# Design review: a minibinder against MutT

The target is the DNA mismatch repair protein MutT from Candidatus Nomurabacteria bacterium.

Target sequence: MVEGERHKLKPCVGVMIWKEGKILLGKRKGSHGQGEYSMPGGHLEFQESFVDCATRETLEESGIKIENIKYLSTSTYCRHENRQDILIGLFADWKENEPKTYDHEKIGEWNWYSLDNLPSPLFYPSELIIDSYKTGKNFYDKE

Starting binder sequence: HELTAAELEAERRASEQAASVVRQIIKFLRENPPSDSEIDEDQRKAIIDFLRDYILDYVDEDEADELLKELEELS

Here is the predicted structure of the unmutated complex.
């Protein structure tokens, strides 16, 4: 990255949240990835840790509290002209509350899905994180 | 071609965020290595190589030197 373009970096997390053998996914409704199923996540705030970001985004998007948050993967799939994102894949255990949609313009209903019966199509960042869980692969450089 | 004061501050904040991202990944590599597959070493090398480039591209020189040293200790 050349000088003057660093502020365009957008590191983000995706959180694979487990409850009773299932993971939380919601159908996207916004302009990016509309109609695809994704896990909770979002961009890091200034000076925010991965764990704090995962906790905040999950609570904001779904109302769920999580625990036992652990690193899973690093992905670079989000490269755009003049921008490069890093996606940090995390997994977590559900702690409390039922998932609820707070921004109906961005996310439809949240539901719990078993890995044997995942909804389709998956939002690609979420697909990478699920693949990381299944295979043990920790780094993705697709571009 | 000259950056405004606001743009310089945004660049500094982005550098701090990039450094924080790198430190957290280094910490995870130290504390939570990949599974015991024969390709774990190749994956670790790939992310270390990526982080080296990321540091050089996005982190201010003074912090970058410290992070590169930390990163090389993982090798």
């Amino acid at each position: 990255m050349v000088e003057g373009e660093r502020h365009k970096l957008k590191p983000c997390v995706g959180v694979m949240i487990w409850k009773e053998g299932k993971i939380l996914l919601g159908k996207r409704k916004g302009s990016h990835g509309q109609g695809e199923y994704s896990m909770p996540g979002g961009h890091l705030e200034f000076q925010e840790s991965f764990v704090d970001c995962a906790t905040r985004e999950t609570l904001e998007e779904s109302g769920i509290k999580i625990e036992n948050i652990k690193y899973l993967s690093t992905s670079t799939y989000c490269r755009h002209e003049n921008r490069q994102d890093i996606l940090i894949g995390l997994f977590a255990d559900w702690k409390e509350n039922e998932p609820k949609t707070y921004d109906h313009e961005k996310i439809g209903e949240w539901n719990w899905y078993s890995l044997d019966n995942l909804p389709s199509p998956l939002f690609y960042p979420s697909e990478l994180i699920i693949d990381s869980y299944k295979t043990g692969k920790n780094f993705y450089d697709k571009e | 071609h000259e950056l405004t004061a606001a743009e310089l501050e945004a660049e500094r904040r982005a550098s701090e965020q990039a450094a924080s991202v790198v430190r957290q990944i280094i910490k995870f590599l130290r504390e939570n290595p990949p599974s015991d597959s024969e390709i774990d070493e190749d994956q670790r090398k790939a992310i270390i190589d990526f982080l080296r480039d990321y540091i050089l591209d996005y982190v201010d020189e003074d912090e970058a030197d410290e992070l590169l040293k930390e990163l090389e200790e993982l090798s």

All structures and binding outcomes here are computed predictions, untested by experiment.

## S15K

If the binder undergoes S15K, its complex with the target is predicted to form less readily. Binder Ser15, on helix 1, only grazes target Arg6, and the lysine finds no lasting partner. Binder Glu11 also loses its contacts with target Gly4, Glu5 and Arg6. A positive charge beside the target's arginine may be unfavorable. The starting design remains the baseline.

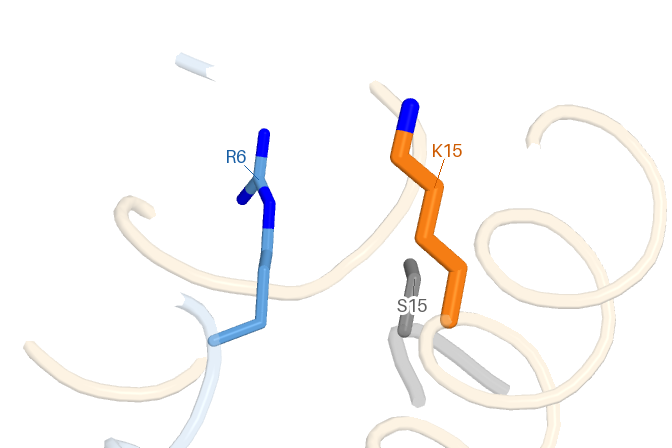
S15K beside target Arg6, with the old side chain in gray, the new one in orange and the target in blue. Here and below, any dashes link polar atoms that lie close in one sampled model; a bond that most other predictions lack is treated as absent in the text.

## Q24I

Q24I: no appreciable change in predicted binding. Binder Gln24, on helix 1, rests against target Ser49 and Phe50 and hydrogen-bonds to the latter's backbone. Isoleucine gives up that bond and lies against target Phe50 and Tyr71. Added nonpolar contact may offset the lost bond. The baseline keeps Gln24.

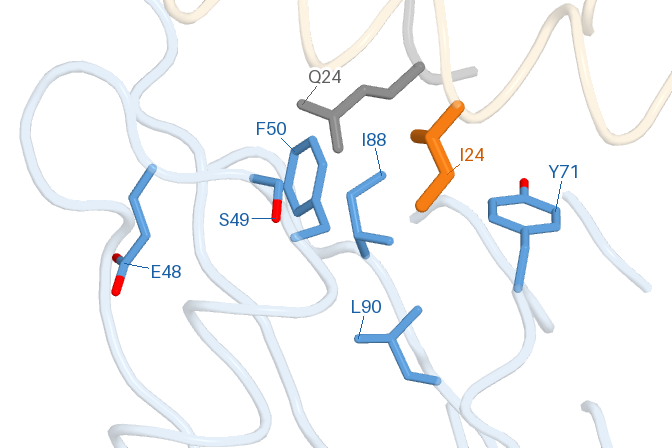
Q24I with target Ser49, Phe50 and Tyr71.

## Y58S

For Y58S, predicted binding to the target is higher. Binder Tyr58, on helix 2, leans on target Leu9 and bonds through its backbone to target Arg6, which the serine merely brushes. Elsewhere, binder Ile39 gains contact with target Tyr71, so removing the ring may let the binder settle differently. Binder Glu11 loses the same contacts as with S15K, suggesting that they decide neither result. Y58S enters the baseline.

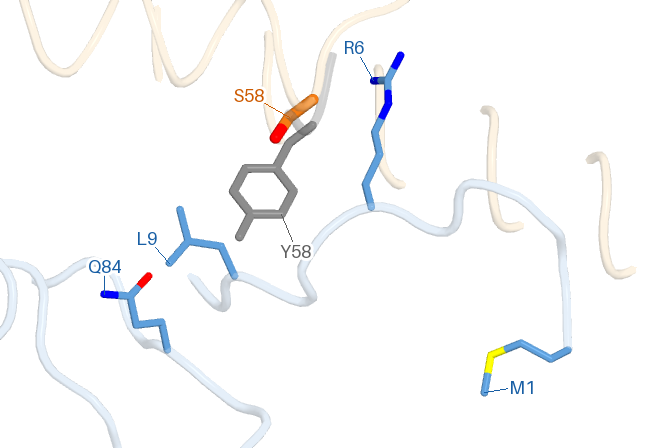
Y58S with target Arg6, Leu9 and Gln84.

## Y54R

If the binder takes on Y54R, its engagement with the target is expected to be severely impaired. Binder Tyr54, on helix 2, covers target Leu9, whereas arginine only skims target Leu9 and Gln84. A flexible, charged side chain is probably a poor substitute for a ring against leucine. Tyr54 stays.

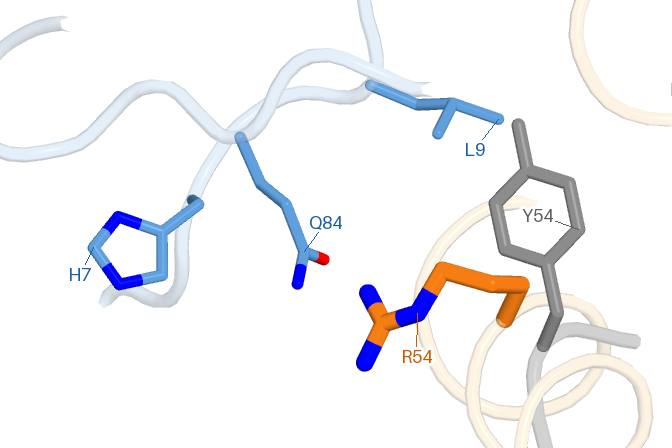
Y54R with target His7, Leu9 and Gln84.

## E11K, S15G, E38L and Q43R

Relative to the baseline, the candidate with E11K, S15G, E38L and Q43R is predicted to bind far worse. It cannot be placed reliably on the target, so its contacts are unknown. In the baseline, binder Glu11 and Ser15 have no stable partners, and Glu38 hardly reaches target Asn138. Binder Gln43, on helix 2, has the most to lose: it touches target Lys137 and bonds to the backbone of Asn138 and Phe139. Arginine might be repelled by that lysine, but no mutation is isolated. None is kept.

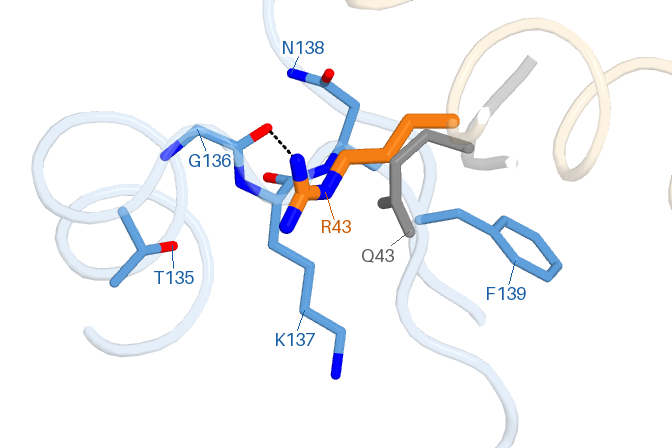
Q43R with target Lys137, Asn138 and Phe139.

## Q43N

If the binder undergoes Q43N, the complex is predicted to form much less readily. Asparagine keeps the amide but is one carbon shorter. It still touches target Lys137 and bonds to the backbone of Asn138, but misses that of Phe139. The shorter reach may be the cost in this setting. The baseline is unchanged.

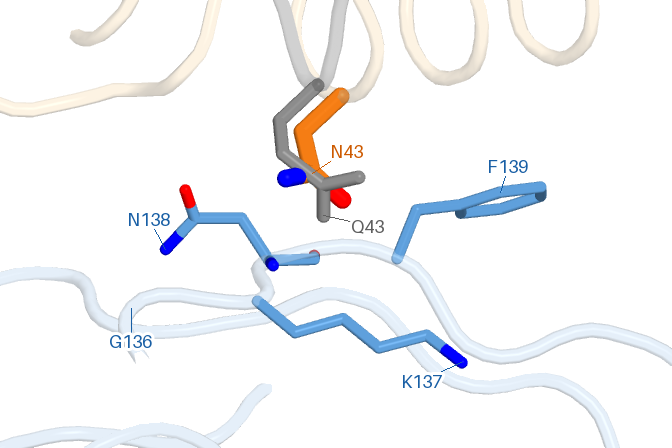
Q43N with target Gly136 through Phe139.

## E16I, S20N and I47Q

E16I, S20N and I47Q together: a better predicted binder. On helix 1, Ile16 settles against target Phe46 and Gln47, which the glutamate only grazes. Binder Asn20 replaces an unengaged serine, touching target Gln47 and bonding to the backbone of target Glu48. On helix 2, binder Gln47 retains isoleucine's contact with target Phe139 and adds a hydrogen bond to target Thr74.

Binder Gln17 also leaves target Pro11 and bonds to the backbone of target Glu45 and Gln47. Amides seem well suited to this loop's accessible backbone, though the gain cannot be assigned to one mutation. All three join the baseline.

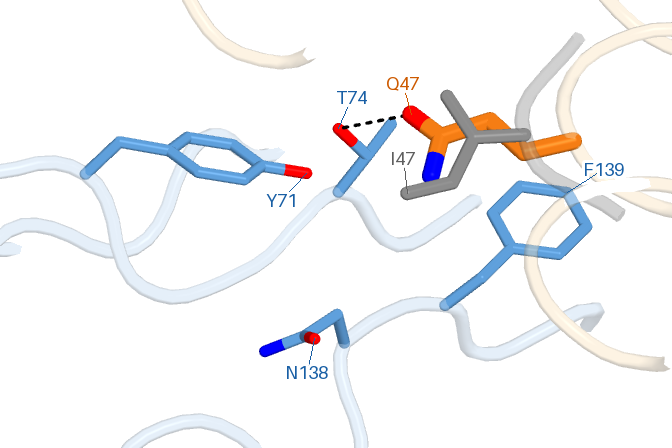
I47Q with target Tyr71, Thr74 and Phe139.

## Q24F, F28I, Q47I and F50M

For Q24F, F28I, Q47I and F50M, computed binding is far lower, and no dependable arrangement of the complex emerges. Nonpolar side chains cannot reproduce the bonds from binder Gln24 to the backbone of target Glu48 and Phe50, or from binder Gln47 to target Thr74. Also gone are the rings of binder Phe28, against target Phe50 and Tyr71, and binder Phe50, against target Leu9, Thr76, Ile86 and Phe139. Any of these losses could matter, and the candidate is set aside.

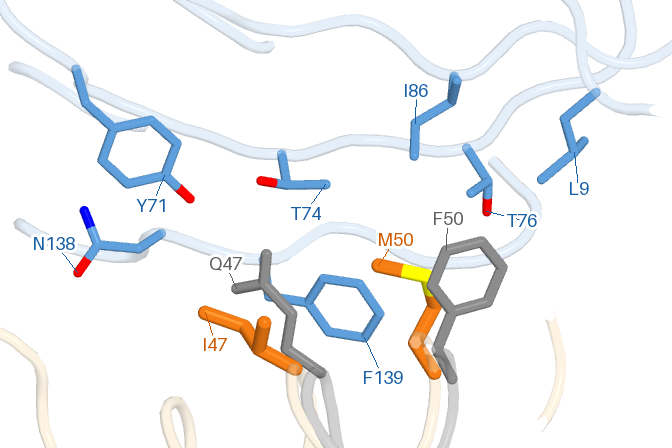
F50M and Q47I with target Leu9, Thr74, Thr76, Ile86 and Phe139.

## N20R, L29Y and Q47H

If the binder takes on N20R, L29Y and Q47H, its engagement is expected to be impaired. Binder Arg20 still touches target Gln47 but lacks asparagine's bond to the backbone of target Glu48. Binder Tyr29 gives up leucine's contact with target Tyr71 and only brushes target Asn138. Binder His47 preserves the contacts with target Thr74 and Phe139, which makes the other two mutations likelier causes, without proving it. The baseline stands.

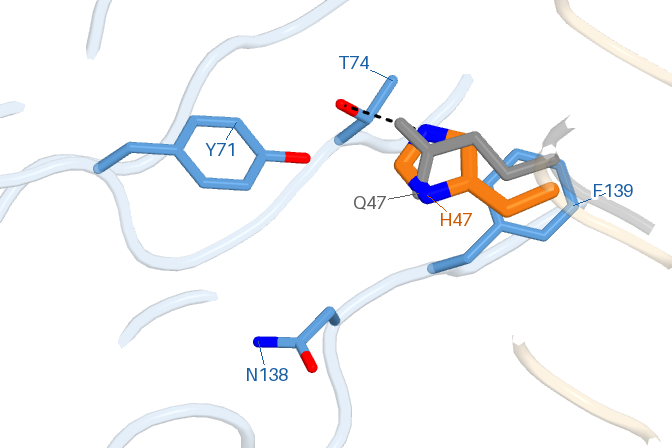
Q47H with target Tyr71, Thr74 and Phe139.

## E11R

Relative to the baseline, E11R is predicted to bind about the same. Neither side chain at this helix 1 position holds a target contact, which probably explains why reversing the charge is tolerated. Glu11 is retained.

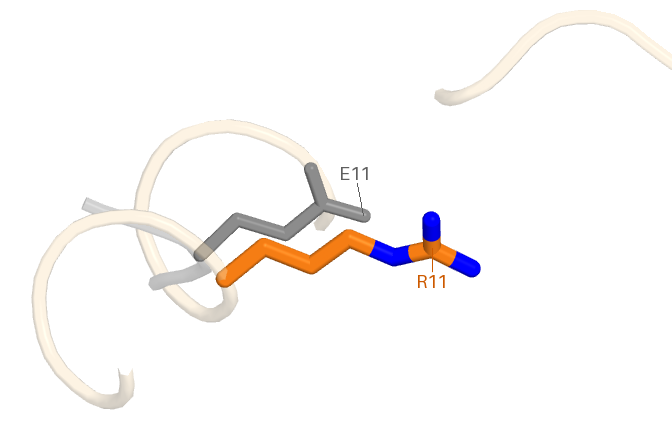
E11R, with no target residue near enough to draw.

## R13Y, A14K and A46V

If the binder undergoes R13Y, A14K and A46V, the complex is predicted to form far less readily. Its placement is too uncertain to assign contacts. In the baseline, binder Arg13 lies on target Phe46, binder Ala14 is unengaged, and binder Ala46 sits against target Phe139. A branched valine could crowd that ring, but the helix 1 mutations may equally be responsible. All three are dropped.

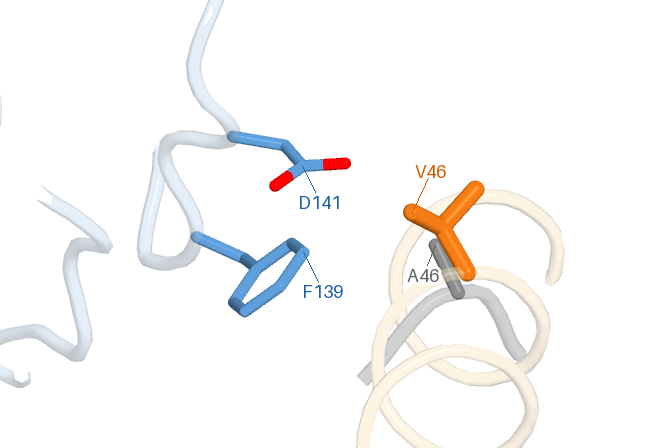
A46V with target Phe139 and Asp141.

## Q17F, Q24Y and L29I

Q17F, Q24Y and L29I: a much worse predicted binder. Both new rings find partners, binder Phe17 in target Pro11, Glu45 and Phe46, and binder Tyr24 in target Phe50, Tyr71, Ile88 and Leu90. However, both glutamines' bonds to the target backbone disappear, as does that of binder Asn20. Binder Ile29 also loses leucine's contact with target Tyr71. The added packing apparently cannot repay these combined losses, and the baseline holds.

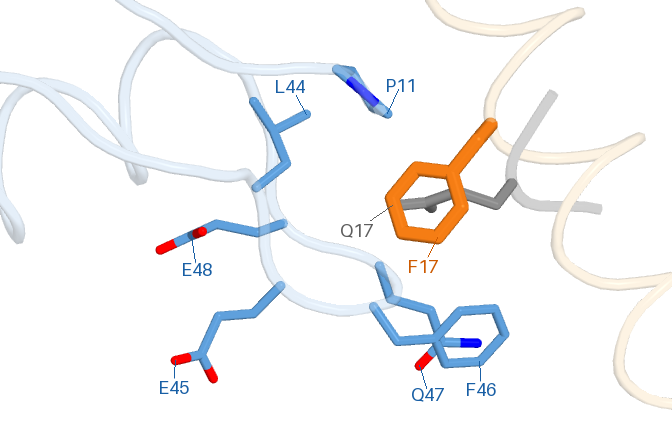
Q17F with target Pro11, Glu45 and Phe46.

## I25L, F28A, Q43N and D57A

For I25L, F28A, Q43N and D57A, modelled binding is higher. On helix 1, Leu25 reaches target Phe50, Tyr71 and Ile88, where isoleucine meets only Ile88. One turn along, binder Ala28 keeps target Tyr71 but gives up target Phe50, perhaps making room for the leucine. D57A removes a faint contact between helix 2 and target Arg6 and His7.

Binder Asn43 leaves target Lys137, rests on Phe139 and bonds to the backbone of both Asn138 and Phe139, while this baseline's glutamine bonds only to Asn138. Since Q43N alone is strongly unfavorable on an earlier baseline, its effect may depend on its surroundings, or the other mutations may outweigh it. All four are carried forward.

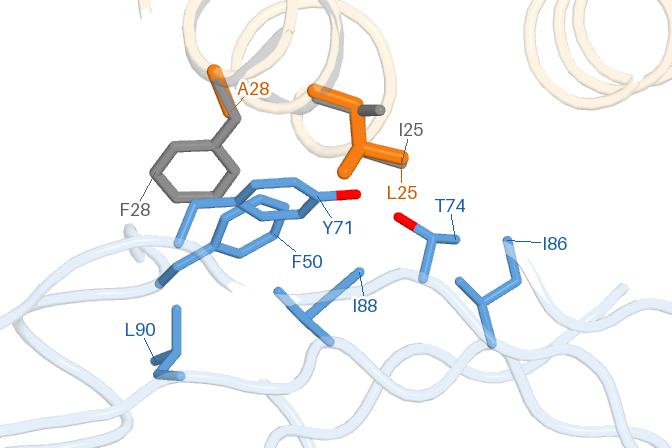
I25L and F28A with target Phe50, Tyr71 and Ile88.

## T4S

If the binder takes on T4S, its engagement is expected to be preserved. Position 4 lies in the binder's opening loop, where neither threonine nor serine has a stable target partner. The baseline keeps Thr4.

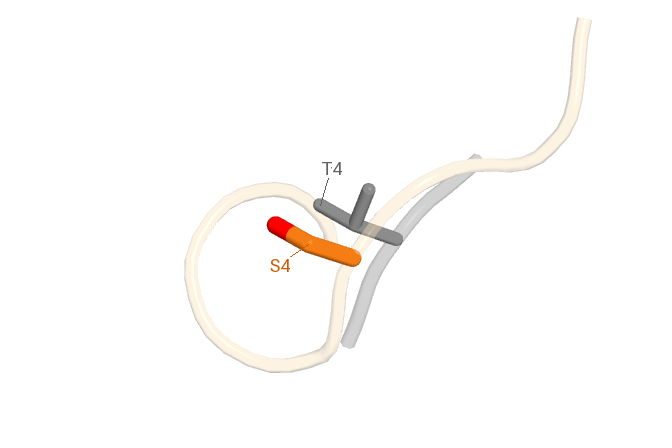
T4S, with no target residue within drawing range.

## E2P

Relative to the baseline, E2P is predicted to bind about equally well. Proline restricts the backbone, but in this same loop it stays clear of the interface, as glutamate does. The mutation is not adopted.

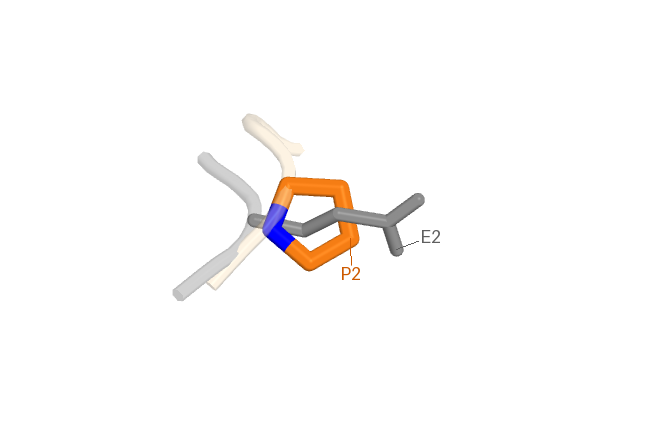
E2P, with no target residue close enough to show.

## Q17E, N32T, F50Y and S58N

If the binder undergoes Q17E, N32T, F50Y and S58N, the complex is predicted to form less readily. Binder Glu17 stays against target Phe46 but loses the backbone bonds to target Glu45 and Gln47, plausibly because a carboxylate cannot donate hydrogen bonds. Binder Tyr50 keeps target Thr76 and Phe139 but loses Leu9 and Ile86, whose nonpolar surfaces may disfavor its hydroxyl. Binder Thr32 grazes target Tyr71, as asparagine does, and the previously unengaged position 58 just reaches target His7. The individual effects are unresolved, and none of the mutations is kept.

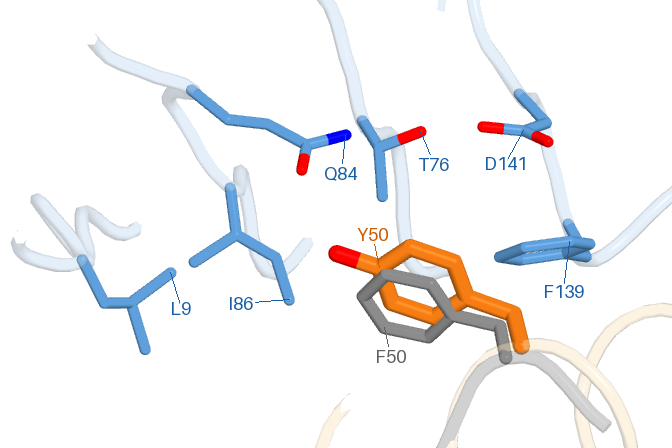
F50Y with target Leu9, Thr76, Ile86 and Phe139.

## The resulting design

The best design combines E16I, S20N, I25L, F28A, Q43N, I47Q, D57A and Y58S. It is predicted to bind far better than the starting design, with a confidently modelled interface.

Final binder sequence: HELTAAELEAERRASIQAANVVRQLIKALRENPPSDSEIDEDNRKAQIDFLRDYILASVDEDEADELLKELEELS

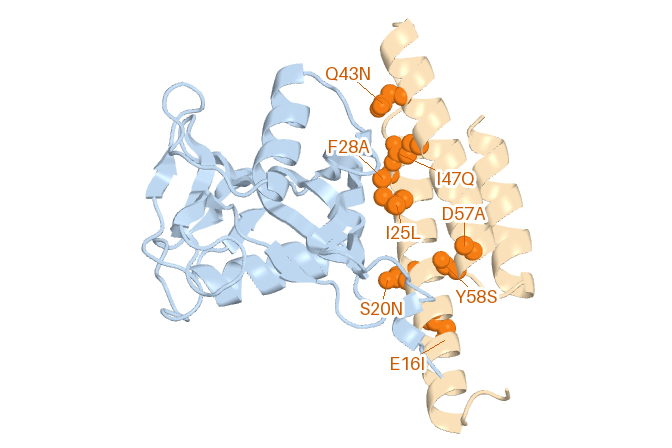
The final complex, with the target in pale blue, the binder in pale orange and the mutated side chains as orange spheres.

## What the predictions favor

On helix 1, the predictions favor amides at binder positions 17, 20 and 24, which bond to the target backbone between Glu45 and Phe50. Isoleucine is tolerated at 24 in the starting design, but candidates with a ring there fare far worse. Packing surrounds these bonds: binder Arg13 and Ile16 cover target Phe46, and binder Val21 meets target Pro11 and Phe50. Binder Leu25, with a small Ala28 beside it, fits the patch of target Phe50, Tyr71 and Ile88.

On helix 2, they favor an amide at 43 that reaches the backbone of target Asn138 and Phe139, alanine at 46 against target Phe139, and glutamine at 47 bonding to target Tyr71 and Thr74. The rings of binder Phe50 and Tyr54 cover target Leu9, with the former also spanning target Thr76, Ile86 and Phe139. Serine is preferred to tyrosine at binder position 58, while the single mutations at 2, 4 and 11 make little difference.

The predictions argue against lysine at binder position 15, arginine at 54, and shortening residue 43 without checking its reach. More tentatively, because the evidence comes from combined mutations, they discourage enlarging binder Ala46, replacing binder Phe50, or trading the helix 1 amides for aromatic or charged side chains.